An antibody facing this site had to cover exposed aromatic and aliphatic side chains while finding partners for the charges and backbone groups between them. The site, a patch of helices and loops, belonged to a probable hydrogen peroxide-inducible genes activator from Actinomycetes. All structures and binding effects described here were computed, not measured.

Target sequence: MQFRQLEYFVALARERHFARAASACYVSQPALSEAIRKLEHELGVPLVLRGSNFEGLTRRGIAWSSGREGSSRTVTRWSMK

Starting antibody Fv: VH: EVQLVESGGGLVQPGGSLRLSCAASGYTFTDLLMHWVRQAPGKGLEWVGMIEPSEGFTRFNPNFKDRFTISADTSKNTAYLQMNSLRAEDTAVYYCATFPNDFNPGAYWGQGTLVTVSS VL: DIQMTQSPSSLSASVGDRVTITCKSSQSLLLSFGNGNRLAWYQQKPGKAPKLLIYWASTLASGVPSRFSGSGSGTDFTLTISSLQPEDFATYYCQQLRSHPATFGQGTKVEIK

Co-folded model of the target and the binder:
């Protein structure tokens, strides 16, 4: 479950559009959005700025996406918990 | 029980247009992407395109994007494939389908509807 | 696009035989995180829609007989029928769901006898 949440978040950070990210992962937009909310709850911080649609990443979301994009090995170590 | 039912197939002349429908039941329509897949007689499966029904976002196989459009009416639990400028090579059985994903591992396919493009 | 190549294109086998079909992808089907492979196998009988057999390379779909199994990872995948039955006469397709566009292998026709 955590691995899929990370895959979905990275897709959202890349696509910068909820429905486009959802389609890239072959899931519905509601399912992708819920998975991202569960990830944020588990981390205790918001990652995504939301209104009626995608409005960007939070400062912490940018840091997570930059570390993840620049260091997939770092993300792998985190998922090994 | 999940059901997908295609309709709207038939005989059409080259250059013509046809709209296919895919009526879905037995699940929450916005929970799954809807795909269109076709199969020419004696040939393999070819992905045509898809719609994310909650937002209406679509993707297409590049071979079709200028001639085909996909839409959905969530109030009717129905997806549509609008086909324009039809050619003989578009003759196929057209399926609507859902694919497995992390939240719904099943795959549901309709019975298919035959489109024949012939003079 | 990720191309999917199946082998063989067709085969003939007797009831009771072990049948193996391979599928190769032009790019890895593994997710970026974890070990999930985004590969599915379908069975299609003449005049009918495809039926899901296996998803994520090795997970048997609900209601599918246990003589079907899937294996492989990355780019090389195998569907095995451990003891071919008369009802297994069909064409088999692999499908990748790693990236858009979703693509299918060209199919493998299994003929009995």
């Amino acid at each position: 479950m955590q691995f899929r949440q990370l895959e979905y978040f990275v897709a959202l950070a890349r696509e910068r559009h909820f429905a486009r990210a959802a389609s890239a992962c072959y899931v519905s937009q509601p399912a992708l959005s819920e998975a991202i909310r569960k990830l944020e709850h588990e981390l205790g911080v918001p990652l995504v700025l939301r209104g009626s649609n995608f409005e960007g990443l939070t400062r912490r979301g940018i840091a997570w996406s930059s570390g993840r994009e620049g260091s997939s090995r770092t993300v792998t170590r985190w998922s090994m918990k | 029980e999940v059901q997908l039912v295609e309709s709207g197939g038939g005989l059409v002349q080259p250059g013509g247009s046809l709209r296919l429908s895919c009526a879905a039941s037995g699940y929450t329509f916005t929970d799954l992407l809807m795909h269109w897949v076709r199969q020419a007689p004696g040939k393999g499966l070819e992905w045509v395109g898809m719609i994310e029904p909650s937002e209406g976002f679509t993707r297409f196989n590049p071979n079709f994007k200028d001639r085909f459009t996909i839409s959905a009416d969530t109030s009717k639990n129905t997806a549509y494939l609008q086909m324009n400028s039809l050619r003989a090579e578009d003759t196929a059985v057209y399926y609507c389908a859902t694919f497995p994903n992390d939240f719904n591992p099943g795959a549901y396919w309709g019975q298919g509807t035959l489109v024949t493009v012939s003079s | 696009d990720i191309q999917m190549t199946q082998s063989p294109s067709s085969l003939s086998a007797s009831v009771g035989d072990r049948v193996t079909i391979t599928c190769k992808s032009s790019q890895s089907l593994l997710l970026s995180f974890g070990n999930g492979n985004r590969l599915a196998w379908y069975q299609q009988k003449p005049g009918k829609a495809p039926k899901l057999l296996i998803y994520w390379a090795s997970t048997l779909a609900s209601g599918v007989p246990s003589r079907f199994s899937g294996s492989g990872s990355g780019t090389d995948f195998t569907l095995t029928i451990s003891s071919l039955q008369p009802e297994d006469f069909a064409t088999y397709y692999c499908q990748q769901l790693r990236s858009h566009p979703a693509t299918f292998g060209q199919g493998t026709k299994v003929e009995i006898k």

Numbering runs sequentially along each chain rather than following an antibody scheme.

The first mutant changed heavy-chain L to G at position 32 and S to T at position 54. The leucine had grazed target S28, and the serine had rested against target P30. The model predicted that this antibody would bind worse. Its placement was uncertain, leaving no contacts to explain why.

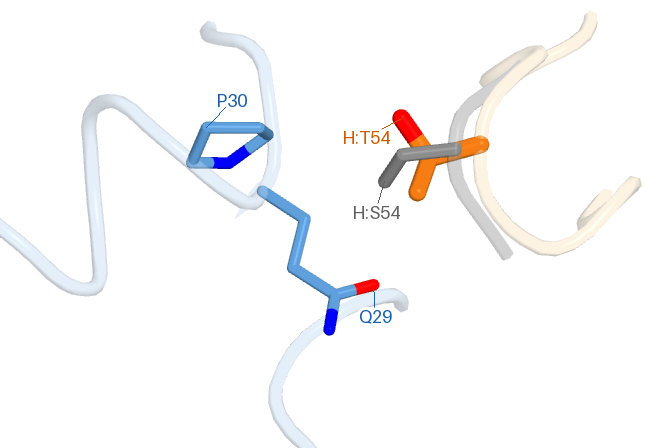
Heavy-chain S to T at position 54 near target Q29 and P30, with the old side chain gray, the new one orange and target residues blue. Only one of the repeated predictions is pictured each time, with dashes for its possible hydrogen bonds; a bond that most other predictions lack is treated as absent in the text.

Next came heavy-chain D to E at position 31 and light-chain G to D at position 34. The aspartate had made a backbone hydrogen bond to target S28, and the glycine had brushed target F3. Predicted binding deteriorated sharply, with no reliable pose. A carboxylate beside that phenyl ring may have been unwelcome, though either change could have been responsible.

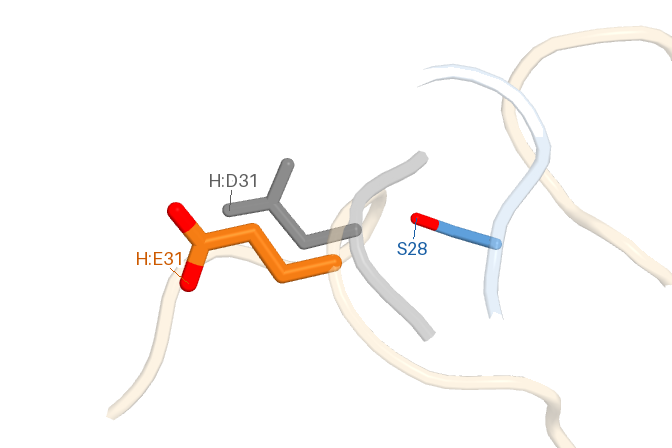
Heavy-chain D to E at position 31 beside target S28.

Light-chain R to N at position 98 and A to M at position 102 replaced a salt-bridge partner of target E7 and a small residue against target Y26. Together they greatly impaired modelled binding. No dependable pose emerged, but lost charge pairing and crowding were plausible causes.

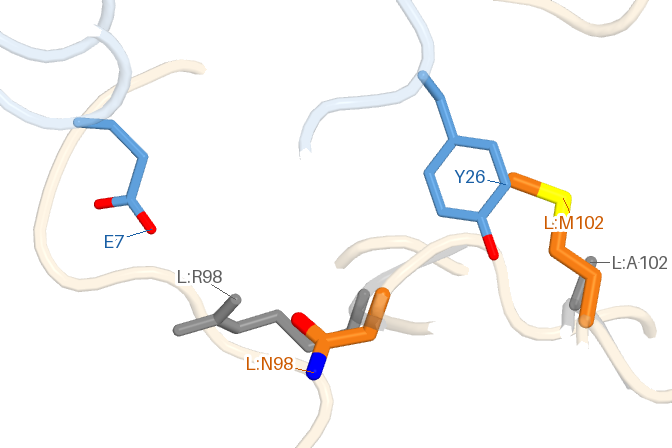
Light-chain R to N at position 98 and A to M at position 102, overlaid on the earlier pose with target E7 and Y26.

Heavy-chain L to M at position 33 accompanied light-chain L to P at position 31. The former leucine had touched target Y26 and V27, the latter target E7. The pair was predicted to make the antibody far less potent. Its position was unresolved, and proline may have distorted the light-chain loop.

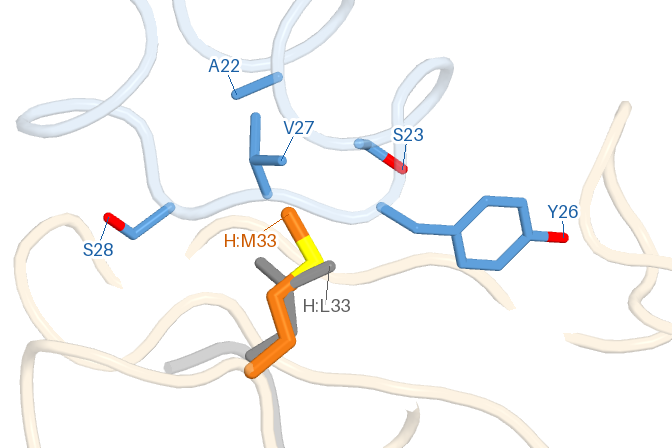
Heavy-chain L to M at position 33 near target Y26 and V27.

Another mutant changed heavy-chain D to S at position 31 and L to Q at position 33, revisiting the contacts with target S28, Y26 and V27. Predicted affinity stayed about the same, so neither change was kept. Glutamine hydrogen-bonded to the backbone of target A22 and V27, perhaps offsetting the bonds lost to target S28 and Q29.

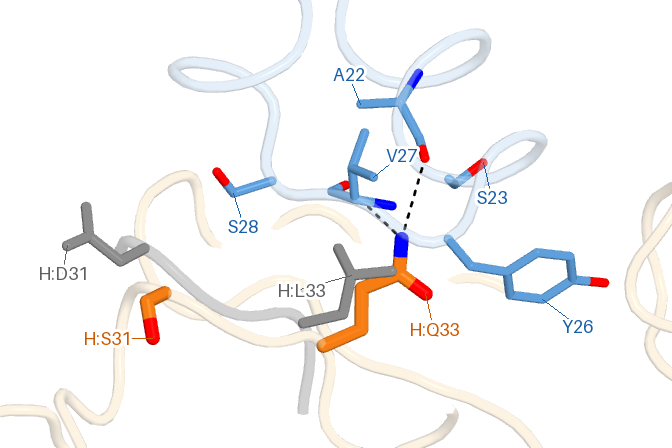
Heavy-chain L to Q at position 33 and D to S at position 31 near target A22, Y26, V27 and S28.

Heavy-chain D to E at position 31 returned with light-chain R to W at position 98, altering the partners of target S28 and E7. The computed grip was much looser, and the pose uncertain. Tryptophan could not replace the salt bridge, although the heavy-chain glutamate also remained a suspect.

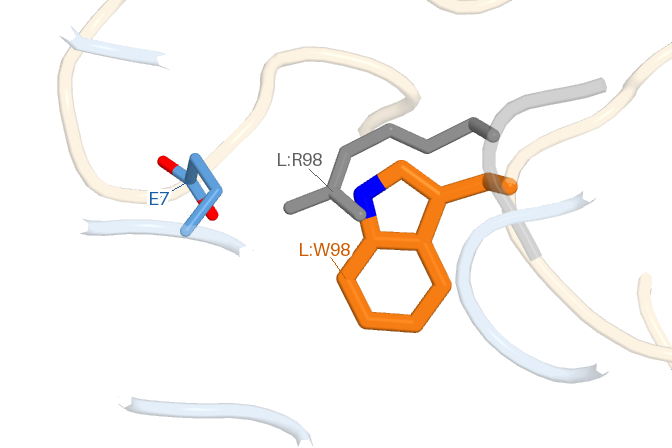
Light-chain R to W at position 98 beside target E7.

Light-chain S to K at position 99 altered a residue whose backbone hydrogen-bonded to target Y26. This mutant was expected to bind about equally well and was not kept. The bond survived, probably because it depended little on the side chain.

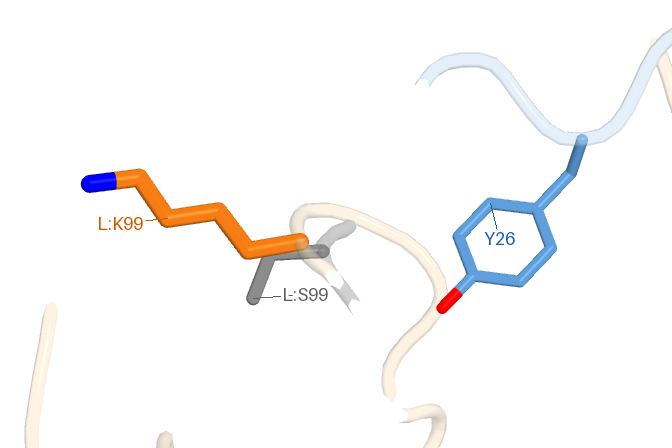
Light-chain S to K at position 99 beside target Y26.

Heavy-chain D to T at position 31 was then tried alone, at the backbone bond to target S28. Predicted binding improved, and this became the working design. Threonine only skimmed that serine, while heavy-chain E52 gained contact with it. The contacts did not clearly explain the benefit.

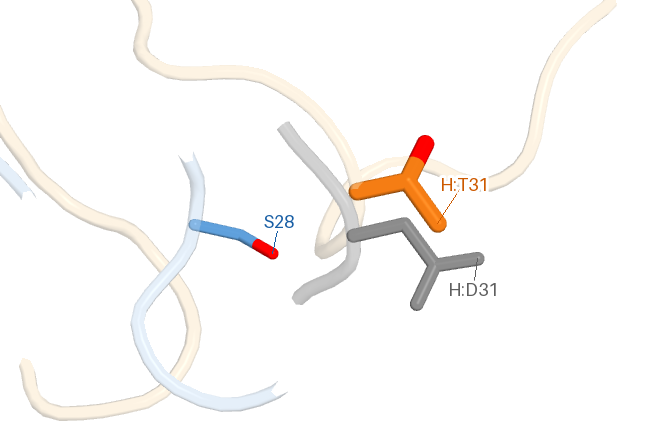
Heavy-chain D to T at position 31 beside target S28.

Heavy-chain D to N at position 102 joined light-chain G to D at position 34, near target F3. The original aspartate had formed a salt bridge with target R4 and a hydrogen bond with target Y8. These changes severely impaired predicted binding and left no trustworthy pose. Disturbing that polar network, or adding the light-chain charge, could have explained it.

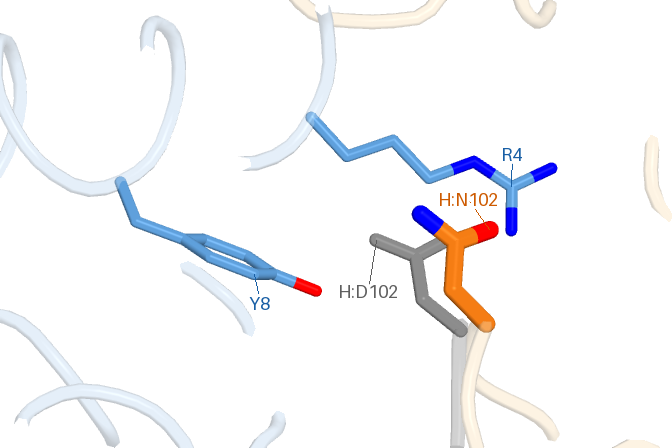
Heavy-chain D to N at position 102, overlaid on the earlier pose with target R4 and Y8.

Light-chain F to P at position 33 came with H to W at position 100. The phenylalanine had covered target F3, L6 and V10 and bonded through its backbone to target E7; the histidine had grazed target A24 and Y26. The mutant was modelled as far less potent. Tryptophan made a backbone bond to target Y26, but proline held no stable contact, and light-chain S32 lost its bond to target E7. Losing both the ring and the backbone NH was the likely cost.

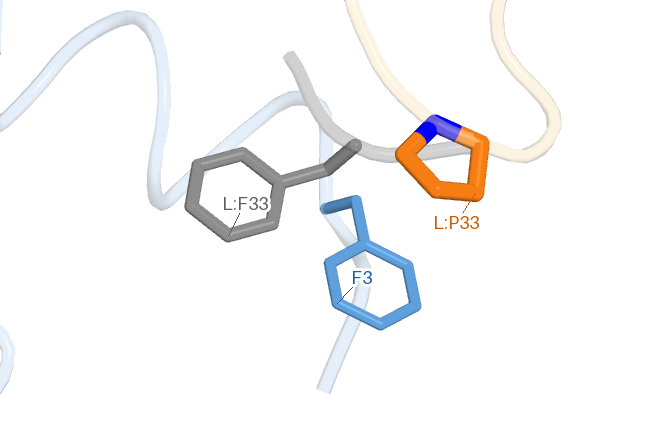
Light-chain F to P at position 33 near target F3, with the old binder overlaid on the new pose.

Heavy-chain F to V at position 57 was paired with light-chain P to V at position 101. The phenylalanine had spanned target H17, A19, R20 and S23, whereas the proline had scarcely reached target Y26. Predicted affinity fell steeply, without a settled pose. Valine may have been too short to cover the helix, or removing proline may have loosened the light-chain loop.

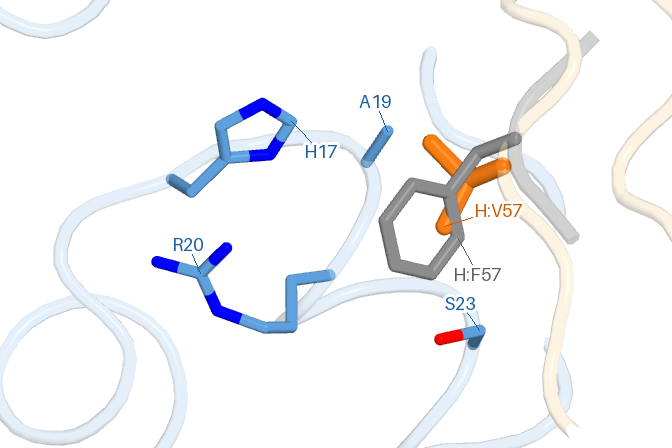
Heavy-chain F to V at position 57, overlaid on the earlier pose with target H17, A19, R20 and S23.

Heavy-chain R to S at position 59 and light-chain S to I at position 99 followed. The arginine had hydrogen-bonded to target S23 and the R20 backbone, and the serine to target Y26. The predicted grip loosened. Isoleucine preserved the backbone bond, while the new serine hardly reached target S23, suggesting that the shorter heavy-chain residue was responsible.

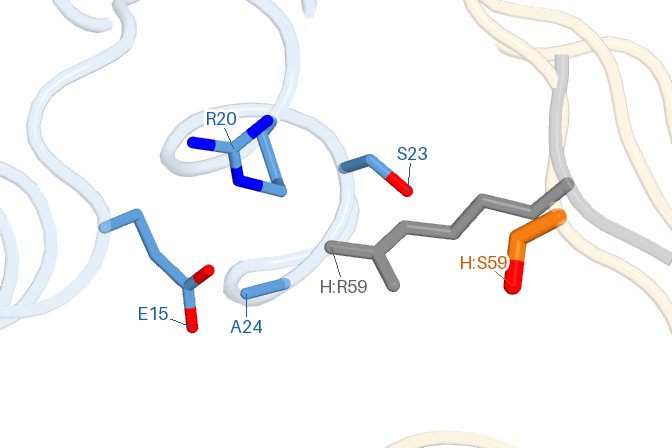
Heavy-chain R to S at position 59 near target R20 and S23.

Heavy-chain E to S at position 55 and light-chain S to L at position 32 altered residues touching target Q29 and E7, respectively. The mutant was predicted to bind better and became the working design. Leucine retained the backbone bond to target E7 and nestled against both it and V10, plausibly burying more nonpolar surface. Meanwhile, target R4 lost its salt bridge to heavy-chain D102 but also its close approach to the like-charged light-chain R38. Neither change was tested alone.

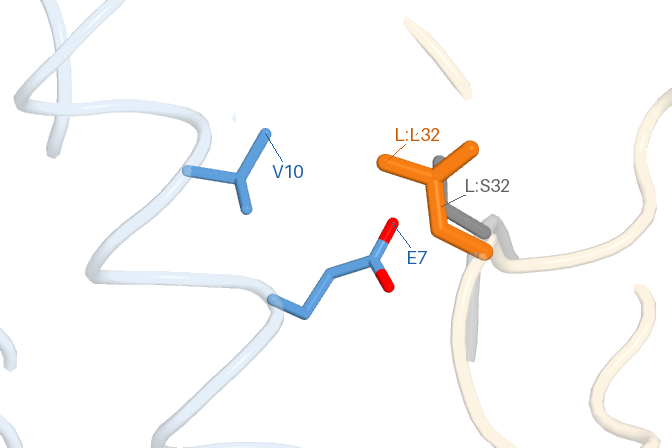
Light-chain S to L at position 32 beside target E7 and V10.

Next were heavy-chain E to F at position 52 and light-chain L to Q at position 97. The glutamate had touched target S28 and bonded to the Q29 backbone; the leucine had lain against target Y26. Computed binding deteriorated greatly, and no pose was convincing. Putting a ring at a polar contact and an amide at a nonpolar one may have mismatched both.

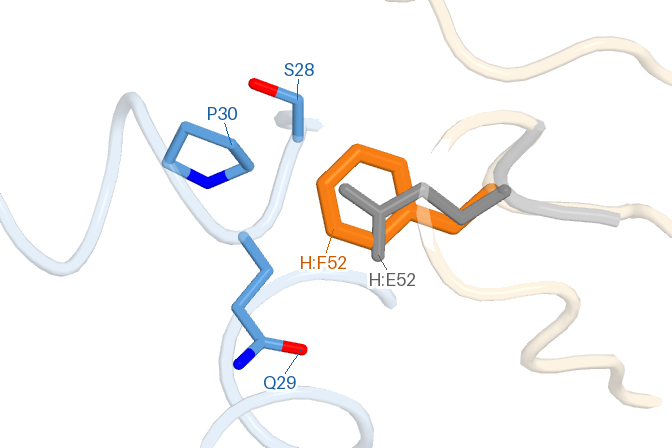
Heavy-chain E to F at position 52, overlaid on the earlier pose with target S28, Q29 and P30.

Heavy-chain T to D at position 31 and light-chain L to G at position 32 replaced the threonine near target S28 and the leucine on target E7 and V10. They strongly impaired predicted binding. Aspartate recovered its backbone bond, but glycine lost leucine's packing and hydrogen bond. Undoing the favorable threonine probably added to that cost.

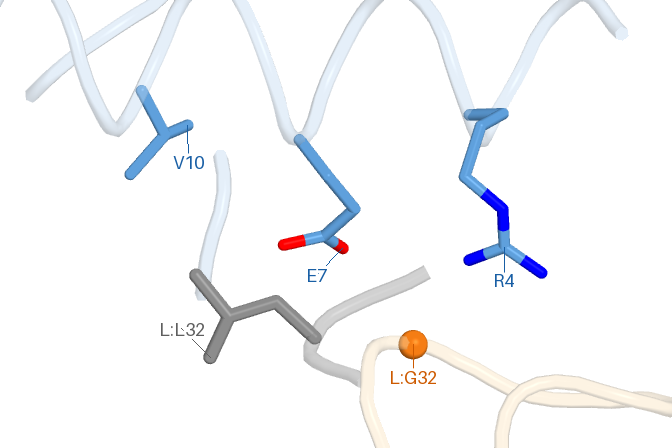
Light-chain L to G at position 32 near target R4, E7 and V10.

Heavy-chain F to Y at position 57 added a hydroxyl to the ring covering target H17, A19, R20 and S23. The mutant was predicted to be about equally potent and was set aside. Tyrosine kept all but the H17 contact, and hydrogen bonds gained by light-chain H100 may have balanced those lost by heavy-chain R59.

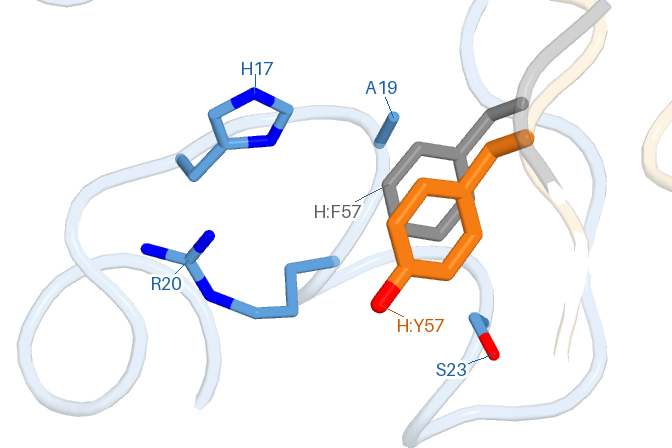
Heavy-chain F to Y at position 57 beside target H17, A19, R20 and S23.

Heavy-chain E to D at position 52 and light-chain A to P at position 102 altered the glutamate on target S28 and Q29 and the alanine on target Y26. Predicted affinity rose, and both changes were kept. Aspartate still reached the target Q29 backbone, while proline stayed against target Y26 without the backbone bond. Either residue may have helped by being less flexible.

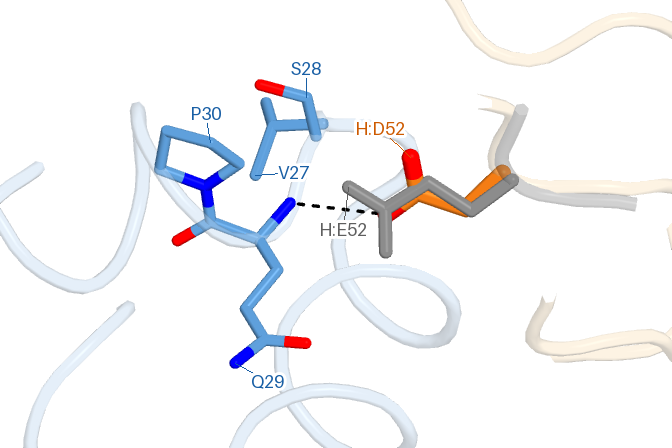
Heavy-chain E to D at position 52 near target S28 and Q29.

This mutant was the best overall, with a confidently modelled interface and far better predicted binding than the start. It carried heavy-chain T31, D52 and S55 with light-chain L32 and P102.

Final design: VH: EVQLVESGGGLVQPGGSLRLSCAASGYTFTTLLMHWVRQAPGKGLEWVGMIDPSSGFTRFNPNFKDRFTISADTSKNTAYLQMNSLRAEDTAVYYCATFPNDFNPGAYWGQGTLVTVSS VL: DIQMTQSPSSLSASVGDRVTITCKSSQSLLLLFGNGNRLAWYQQKPGKAPKLLIYWASTLASGVPSRFSGSGSGTDFTLTISSLQPEDFATYYCQQLRSHPPTFGQGTKVEIK

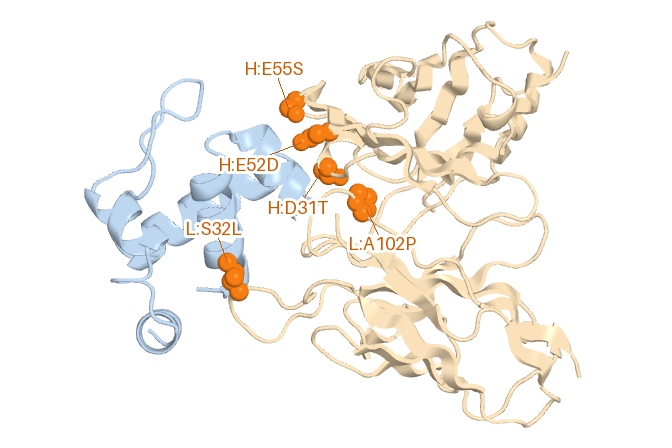
The final complex, with the target pale blue, the binder pale orange and side chains that differ from the start as orange spheres.

The predictions favored surrounding target Y26 and V27 with mostly nonpolar side chains, including heavy-chain L33 and F103 and light-chain L97 and P102. They also favored hydrophobic light-chain L32 and F33 on the helix bearing target V10, an aromatic ring at heavy-chain position 57, and threonine at heavy-chain position 31. The preferred polar partners were light-chain R98 for target E7, heavy-chain D102 for target R4 and Y8, heavy-chain R59 for target R20 and S23, and an acid at heavy-chain position 52 for the target Q29 backbone.

Changes to avoid included proline or glycine in light-chain positions 31 to 33, aspartate at light-chain position 34, glutamate at heavy-chain position 31, and removal of those polar partners. These warnings came from paired changes, so each remained an inference.